Biochemist: The target is a fluoroacetyl-CoA-specific thioesterase-like domain-containing protein from Bacteroidales, possibly just one domain of it: MLIFMKTFTQTIHVDSSMTASKLGSGSLNVFATPAMVAWMENTAILSIENLEEGQTTVGIEINVKHLKASKVSEEITFTSTLIRQEKRIYEFEITAHDSKSNLIGSATHKRATVEIERFMRKLDK

The starting design is an 89-residue minibinder: NDEEDIRRIVRYVARILRNALRNPSVKRVDIDFEIGPFRVRFRYRRRDPDDPDEEPEIIVKISGPGDNRRLAREALRLANRLARRLLAQ

Modelled complex:
């Protein structure tokens, strides 16, 4: 059985800078949803091996479920799987698991390849 | 050709290393990838989140044409130099 889907896995240590109370996304001292989302995007970005010089990707969509709370000091493992690539569009499925292998979050995510200089010029009109 | 593919491996590993080295919260990274005829495994590990001076454990393995062990050592050396140079900028 051959599987062609590309995956990237990294594990992070949750520190106090990543909590809902610190970021203002909630009152509890737990791993914040927006912090989890940022690490999910980071993991997807790092899985893209074949960018040419002068290119990057920009996020265009993310749909997230935050399924279980995690304390400071927990280790969270993020896995990004490329499920579709068509021209400049990448689509990912992303999971986050704690050290006991509980699923704490999941996402679908789309990114678009852009030419950096041209993209930045468009912001200037 | 093989030299272009090796340069692509070095650039990609350097990008992964730069991210891990600049983010002390990253404890482990694991990826398998292919560029040209080469299959590459990259692994990174830090143990102590509170020790910014800890030297991470970094392993690169390559399979493909040529002397795989020498190629993996050279690719890691070049990628590490590039990653640290980019961090210093």
């Amino acid at each position: 059985m051959l599987i062609f889907m590309k995956t990237f896995t990294q594990t992070i240590h949750v520190d106090s800078s990543m909590t809902a109370s610190k970021l203002g996304s909630g009152s509890l001292n737990v791993f914040a949803t927006p912090a989890m989302v940022a690490w999910m995007e980071n993991t997807a970005i790092l899985s893209i091996e074949n960018l040419e010089e002068g290119q990057t990707t920009v996020g265009i969509e993310i749909n997230v479920k935050h399924l279980k709370a995690s304390k400071v000091s927990e280790e969270i493992t993020f896995t990004s799987t490329l499920i579709r690539q068509e021209k400049r569009i990448y689509e990912f499925e992303i999971t986050a698991h704690d050290s006991k292998s509980n699923l704490i979050g999941s996402a679908t995510h789309k990114r678009a390849t852009v030419e950096i200089e041209r993209f930045m010029r468009k912001l200037d009109k | 050709n093989d030299e272009e593919d090796i340069r692509r491996i070095v650039r990609y590993v350097a990008r992964i290393l730069r991210n891990a080295l600049r983010n002390p919260s990253v404890k482990r990274v694991d990826i398998d990838f292919e560029i040209g005829p080469f299959r590459v495994r990259f692994r990174y590990r830090r143990r102590d989140p509170d020790d910014p001076d800890e030297e991470p454990e970094i392993i690169v393995k390559i399979s493909g044409p040529g002397d795989n062990r020498r190629l993996a050592r050279e690719a890691l050396r070049l990628a590490n130099r590039l990653a640290r140079r980019l961090l210093a900028q």

Where does it sit?

Structural biologist: Its first strand pairs with the target strand carrying Thr9, Thr11 and His13. Its first helix and the following loop lie against target Phe8, the helix running from Trp39 past Leu46, and the loop holding Glu49. Everything here, structures and binding outcomes alike, is computed rather than measured.

Biochemist: Call the best design so far the parent. What does Ile16Lys + Ile31Arg do to it?

Structural biologist: Predicted affinity falls. Both isoleucines, one on the helix and one on the strand, rest against target Phe8. The replacements still reach it, and Lys16 adds a salt bridge to target Glu49, but binder Tyr12 and Asp30 lose hydrogen bonds to the target backbone. Charges may be awkward around that ring, though neither replacement is isolated.

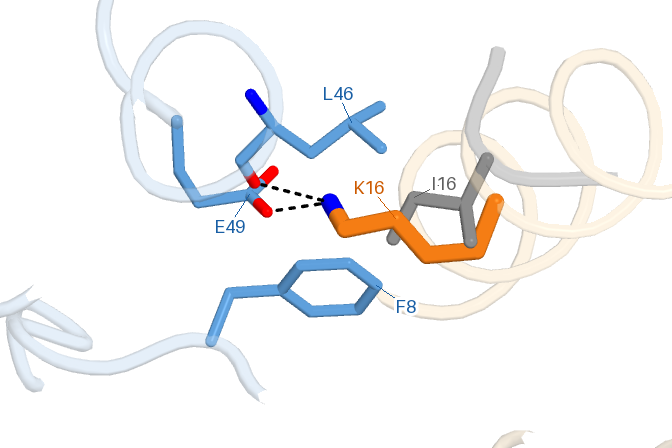
Ile16Lys with target Phe8, Leu46 and Glu49, showing the old side chain in gray, the new in orange and target residues in blue. Each close-up shows one of several predicted models, with close polar atoms joined by dashes; a bond that most other predictions lack is treated as absent in the text.

Biochemist: And Ile16Leu alone?

Structural biologist: It is predicted to weaken binding. Leucine leaves target Phe8 and only grazes Met5 and Leu46. The binder shifts, and its Tyr12 and Arg15 lose their hydrogen bonds to the target backbone. Leucine is about as hydrophobic as isoleucine, so shape probably matters.

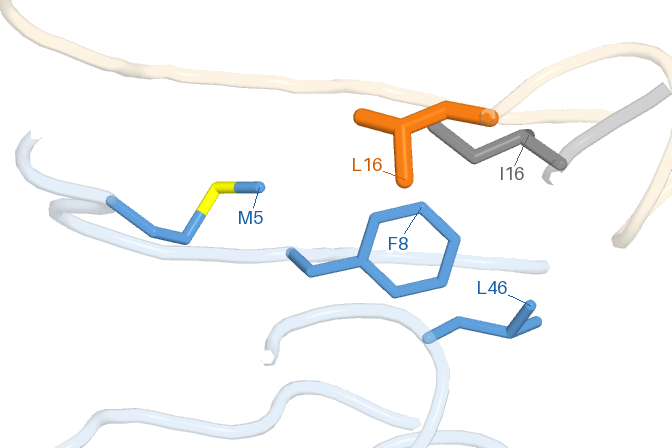
Ile16Leu with target Met5, Phe8 and Leu46.

Biochemist: What about Arg15Trp + Lys27His?

Structural biologist: This mutant's predicted affinity falls. From the helix, Arg15 donates hydrogen bonds to the backbone of target Ile45 and Ile48; tryptophan merely leans on Ile45 and Leu46. On the strand, His27 stays against target His13 and gains a hydrogen bond to Glu75. Losing arginine's bonds may outweigh that gain.

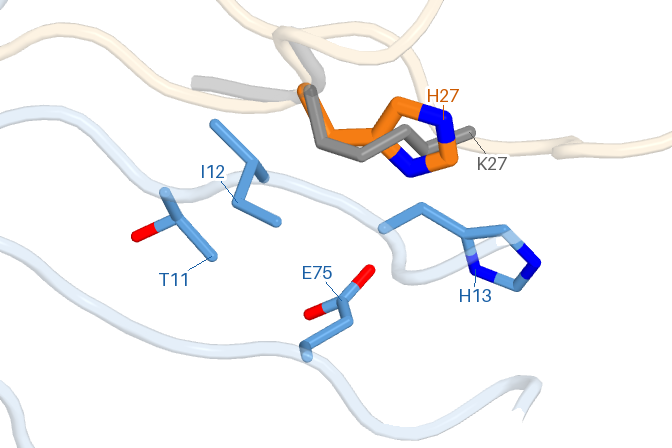
Lys27His with target Thr11, His13 and Glu75.

Biochemist: How does Tyr12Phe + Ser25Tyr fare?

Structural biologist: The pair is predicted to weaken binding. Without its hydroxyl, helix position 12 cannot bond to the backbone of target Leu46. In the loop, Tyr25 spreads over target His13, Asp15, Met18 and Trp39 but gives up serine's hydrogen bond to Asp15. Either loss could be responsible.

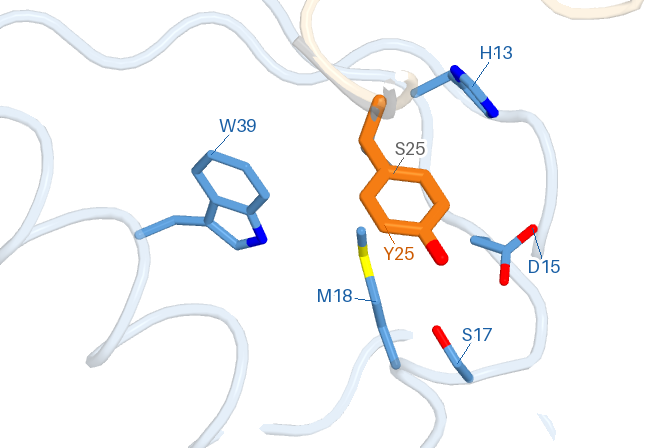
Ser25Tyr with target His13, Asp15, Met18 and Trp39.

Biochemist: And Val26Trp, in the same loop?

Structural biologist: Predicted affinity falls sharply. Valine nestles against target Trp39, whereas the tryptophan mutant cannot be placed reliably on the target. There are no new contacts to interpret, but the large ring plausibly lacks room.

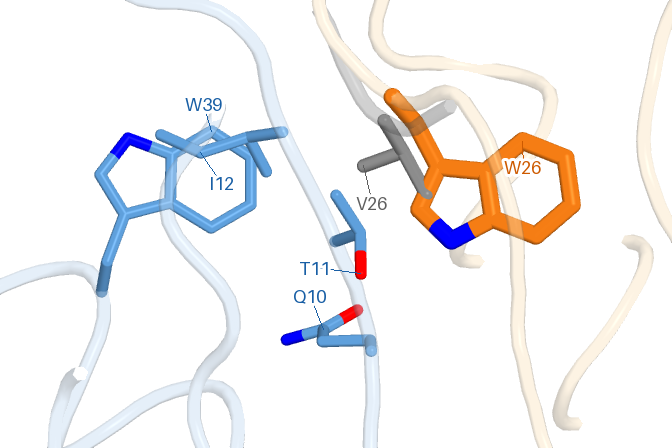
Val26Trp with target Ile12 and Trp39.

Biochemist: What happens with Arg8His + Asn19Asp, both on the helix?

Structural biologist: They are predicted to weaken binding greatly. Arg8 only brushes target Asn50, while His8 gains hydrogen bonds to Glu49. However, Asp19 loses asparagine's hydrogen bond to target Asn42 and most of its contact with Leu46. Binder Arg15 also releases target Ile45, and Ser25 releases Asp15. Aspartate's side chain cannot donate a hydrogen bond as an amide does, which may contribute.

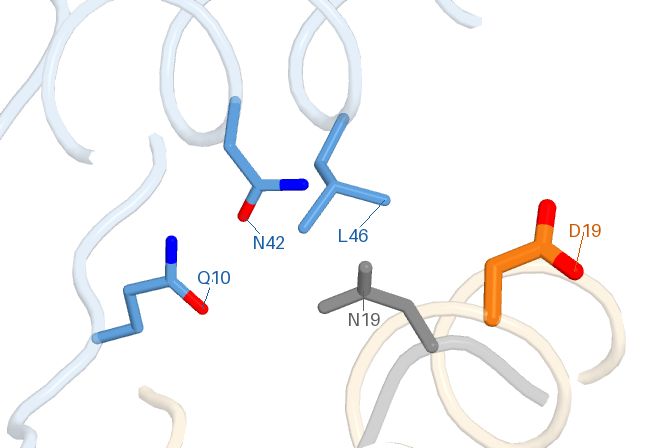
Asn19Asp with target Asn42 and Leu46.

Biochemist: How about Arg15Val + Asp30His?

Structural biologist: Predicted affinity falls. Valine cannot make arginine's hydrogen bonds and hardly reaches target Leu46. Strand position 30 pairs with target Thr9 through its backbone, which histidine preserves, so I suspect position 15.

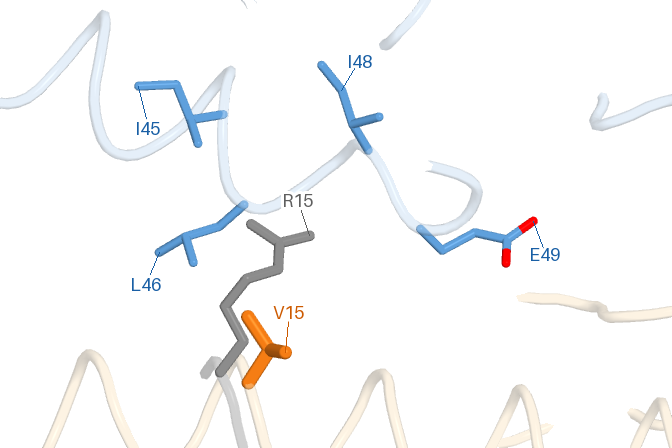
Arg15Val with target Ile45, Leu46 and Ile48.

Biochemist: And Lys27His + Arg28Tyr on the strand?

Structural biologist: That combination is predicted to weaken binding. Both positions keep their backbone pairing with target Thr11, and His27 again bonds to Glu75. Neutral Tyr28, though, forfeits arginine's salt bridge to that glutamate. This is a plausible cost, but histidine could share the blame.

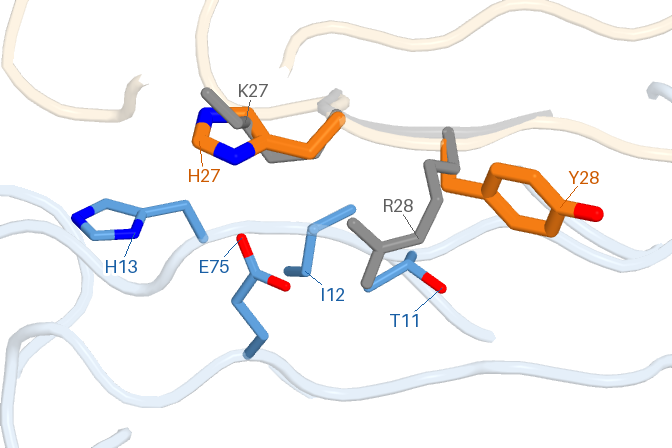
Lys27His + Arg28Tyr with target Thr11, His13 and Glu75.

Biochemist: What does Lys27Leu do?

Structural biologist: Predicted affinity rises, and this mutant becomes the parent. Leucine keeps lysine's backbone pairing with target Thr11 and its contact with His13, and also lies against Glu75. Lysine has no salt bridge here to lose, so a nonpolar side chain may simply cover the ring and the glutamate's carbon stem better.

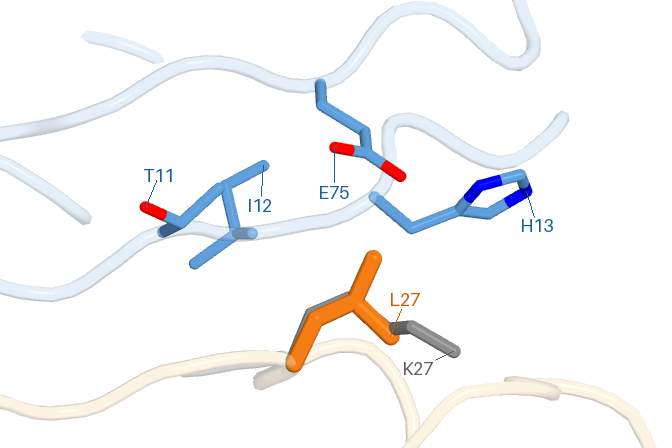
Lys27Leu with target Thr11, His13 and Glu75.

Biochemist: On that parent, what about Arg8Asp + Arg15Leu?

Structural biologist: Predicted affinity falls steeply. Position 8 has no lasting target contact before or after. Leu15 has none either, so arginine's bonds to the target backbone vanish, and binder Pro49 leaves target His13. Every mutant lacking Arg15 so far does worse, although each carries another replacement.

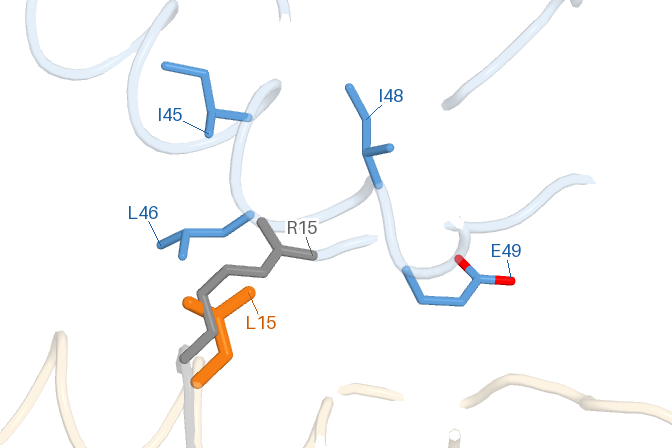
Arg15Leu with target Ile45, Leu46 and Ile48.

Biochemist: And Tyr12Val + Asp53Ser?

Structural biologist: This is predicted to weaken binding severely. Valine still touches target Glu49 but loses tyrosine's contact with Ile48 and its hydrogen bond to Leu46. Binder Pro49 again leaves target His13. Loop position 53 makes no steady contact either way, so the missing tyrosine is the likelier cause.

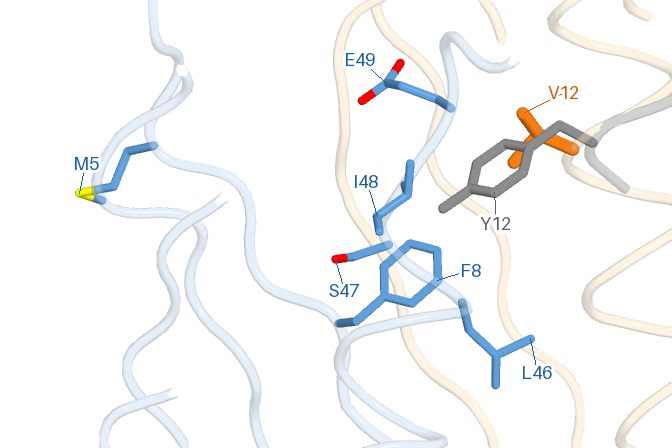
Tyr12Val with target Leu46, Ile48 and Glu49.

Biochemist: What does Ile16Met give?

Structural biologist: A fall in predicted affinity. Methionine touches target Phe8 just as isoleucine does, so the contacts leave this unexplained. Together with the leucine result, it suggests a preference for isoleucine's particular branched shape.

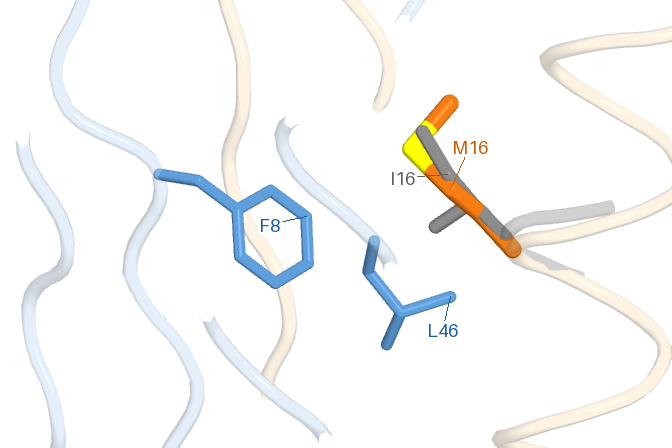
Ile16Met with target Phe8 and Leu46.

Biochemist: And Ile16Met + Leu27Ala?

Structural biologist: Here predicted affinity falls sharply. Met16 still meets target Phe8. Ala27 keeps the backbone pairing but is too short to reach target His13 or Glu75, and binder Pro49 also loses His13. Since Ile16Met alone costs less, leucine's side chain appears to contribute.

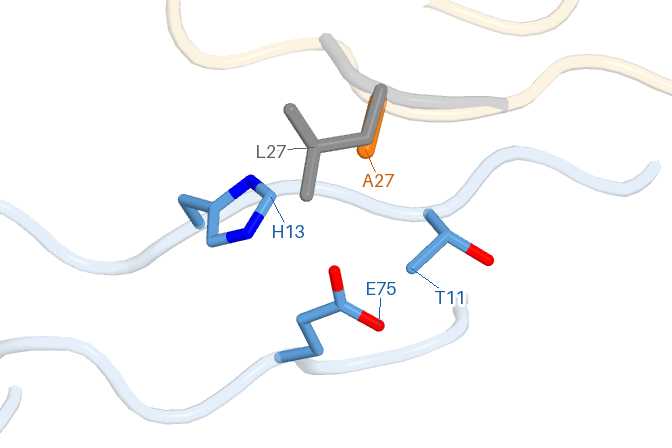
Leu27Ala with target Thr11, His13 and Glu75.

Biochemist: How does Asn23Phe + Asp30Asn fare?

Structural biologist: It is predicted to strengthen binding, and both replacements join the parent. Loop position 23 touches target Trp39 before and after, but phenylalanine offers an aromatic face, probably a better partner for tryptophan than an amide. Asn30 keeps the backbone pairing with target Thr9, and binder Ile35 now reaches target Glu49. This mutant alone cannot divide the credit.

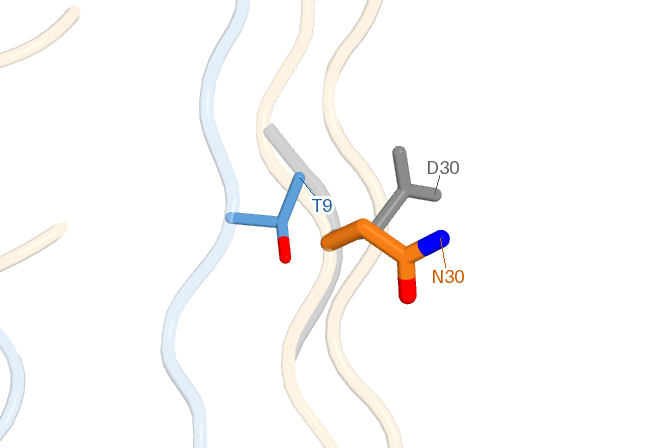
Asp30Asn with target Thr9.

Biochemist: What about Ile31Thr + Ala79Val?

Structural biologist: Predicted affinity rises, so both are carried forward. Threonine is branched like isoleucine and stays against target Phe8, while gaining hydrogen bonds to Lys6 and the backbone of Thr7. The binder's Ile35 contact is lost. Position 79, on the second helix, has no steady target contact as either residue. Threonine's bonds are the visible explanation, but valine could act within the binder's fold.

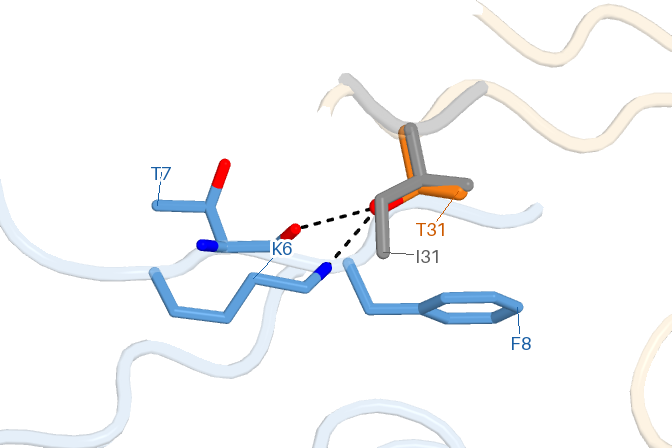
Ile31Thr with target Lys6, Thr7 and Phe8.

Biochemist: And Asn30Asp?

Structural biologist: Predicted affinity is essentially unchanged, and the parent keeps Asn30. Both residues pair with target Thr9 through the backbone, and a new hydrogen bond from binder Tyr12 to target Lys6 brings no evident benefit. This reversal suggests that Phe23 supplied the earlier gain, though the background now differs.

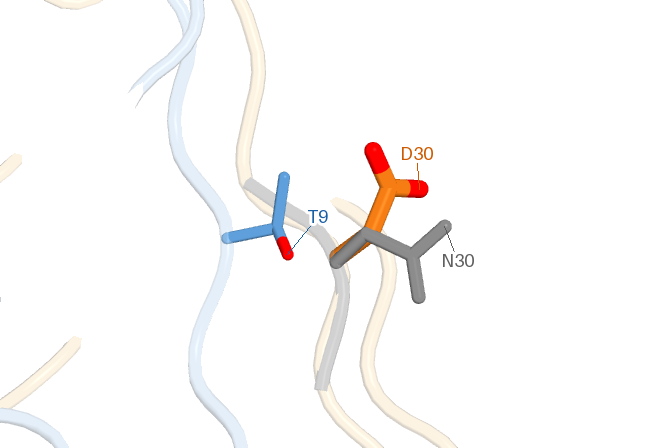
Asn30Asp with target Thr9.

Biochemist: Which design is best overall?

Structural biologist: The one carrying Asn23Phe + Lys27Leu + Asp30Asn + Ile31Thr + Ala79Val. Its predicted affinity is far above the start's, and its interface is modelled with confidence.

Its sequence is: NDEEDIRRIVRYVARILRNALRFPSVLRVNTDFEIGPFRVRFRYRRRDPDDPDEEPEIIVKISGPGDNRRLAREALRLVNRLARRLLAQ

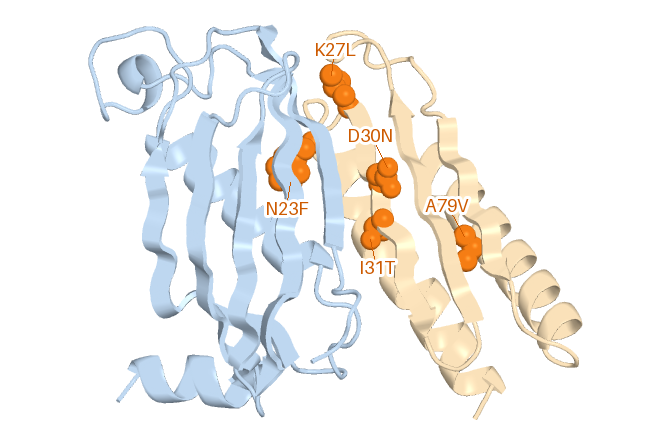
The final complex, with the target in pale blue, the binder in pale orange and side chains that differ from the start as orange spheres.

Biochemist: So what does this target want from a binder?

Structural biologist: The predictions favor a strand paired with target Thr9 and Thr11, with side chains fitted to their neighbors. That means leucine at binder position 27 against target His13 and Glu75, and probably arginine at 28 for the salt bridge. Position 30 accepts aspartate or asparagine. Beside target Phe8, they favor isoleucine at 16 and, tentatively, threonine at 31. Against target Trp39, they favor a compact valine at 26 and probably phenylalanine at 23.

They also favor keeping the binder's hydrogen-bond donors: Tyr12 and Arg15 for the target backbone from Ile45 to Ile48, Asn19 for target Asn42, and Ser25 for target Asp15. That evidence comes from paired replacements, so it is less certain. They argue against tryptophan at 26, alanine at 27, leucine or methionine at 16, charges at both 16 and 31, and trading those hydrogen bonds for nonpolar contact.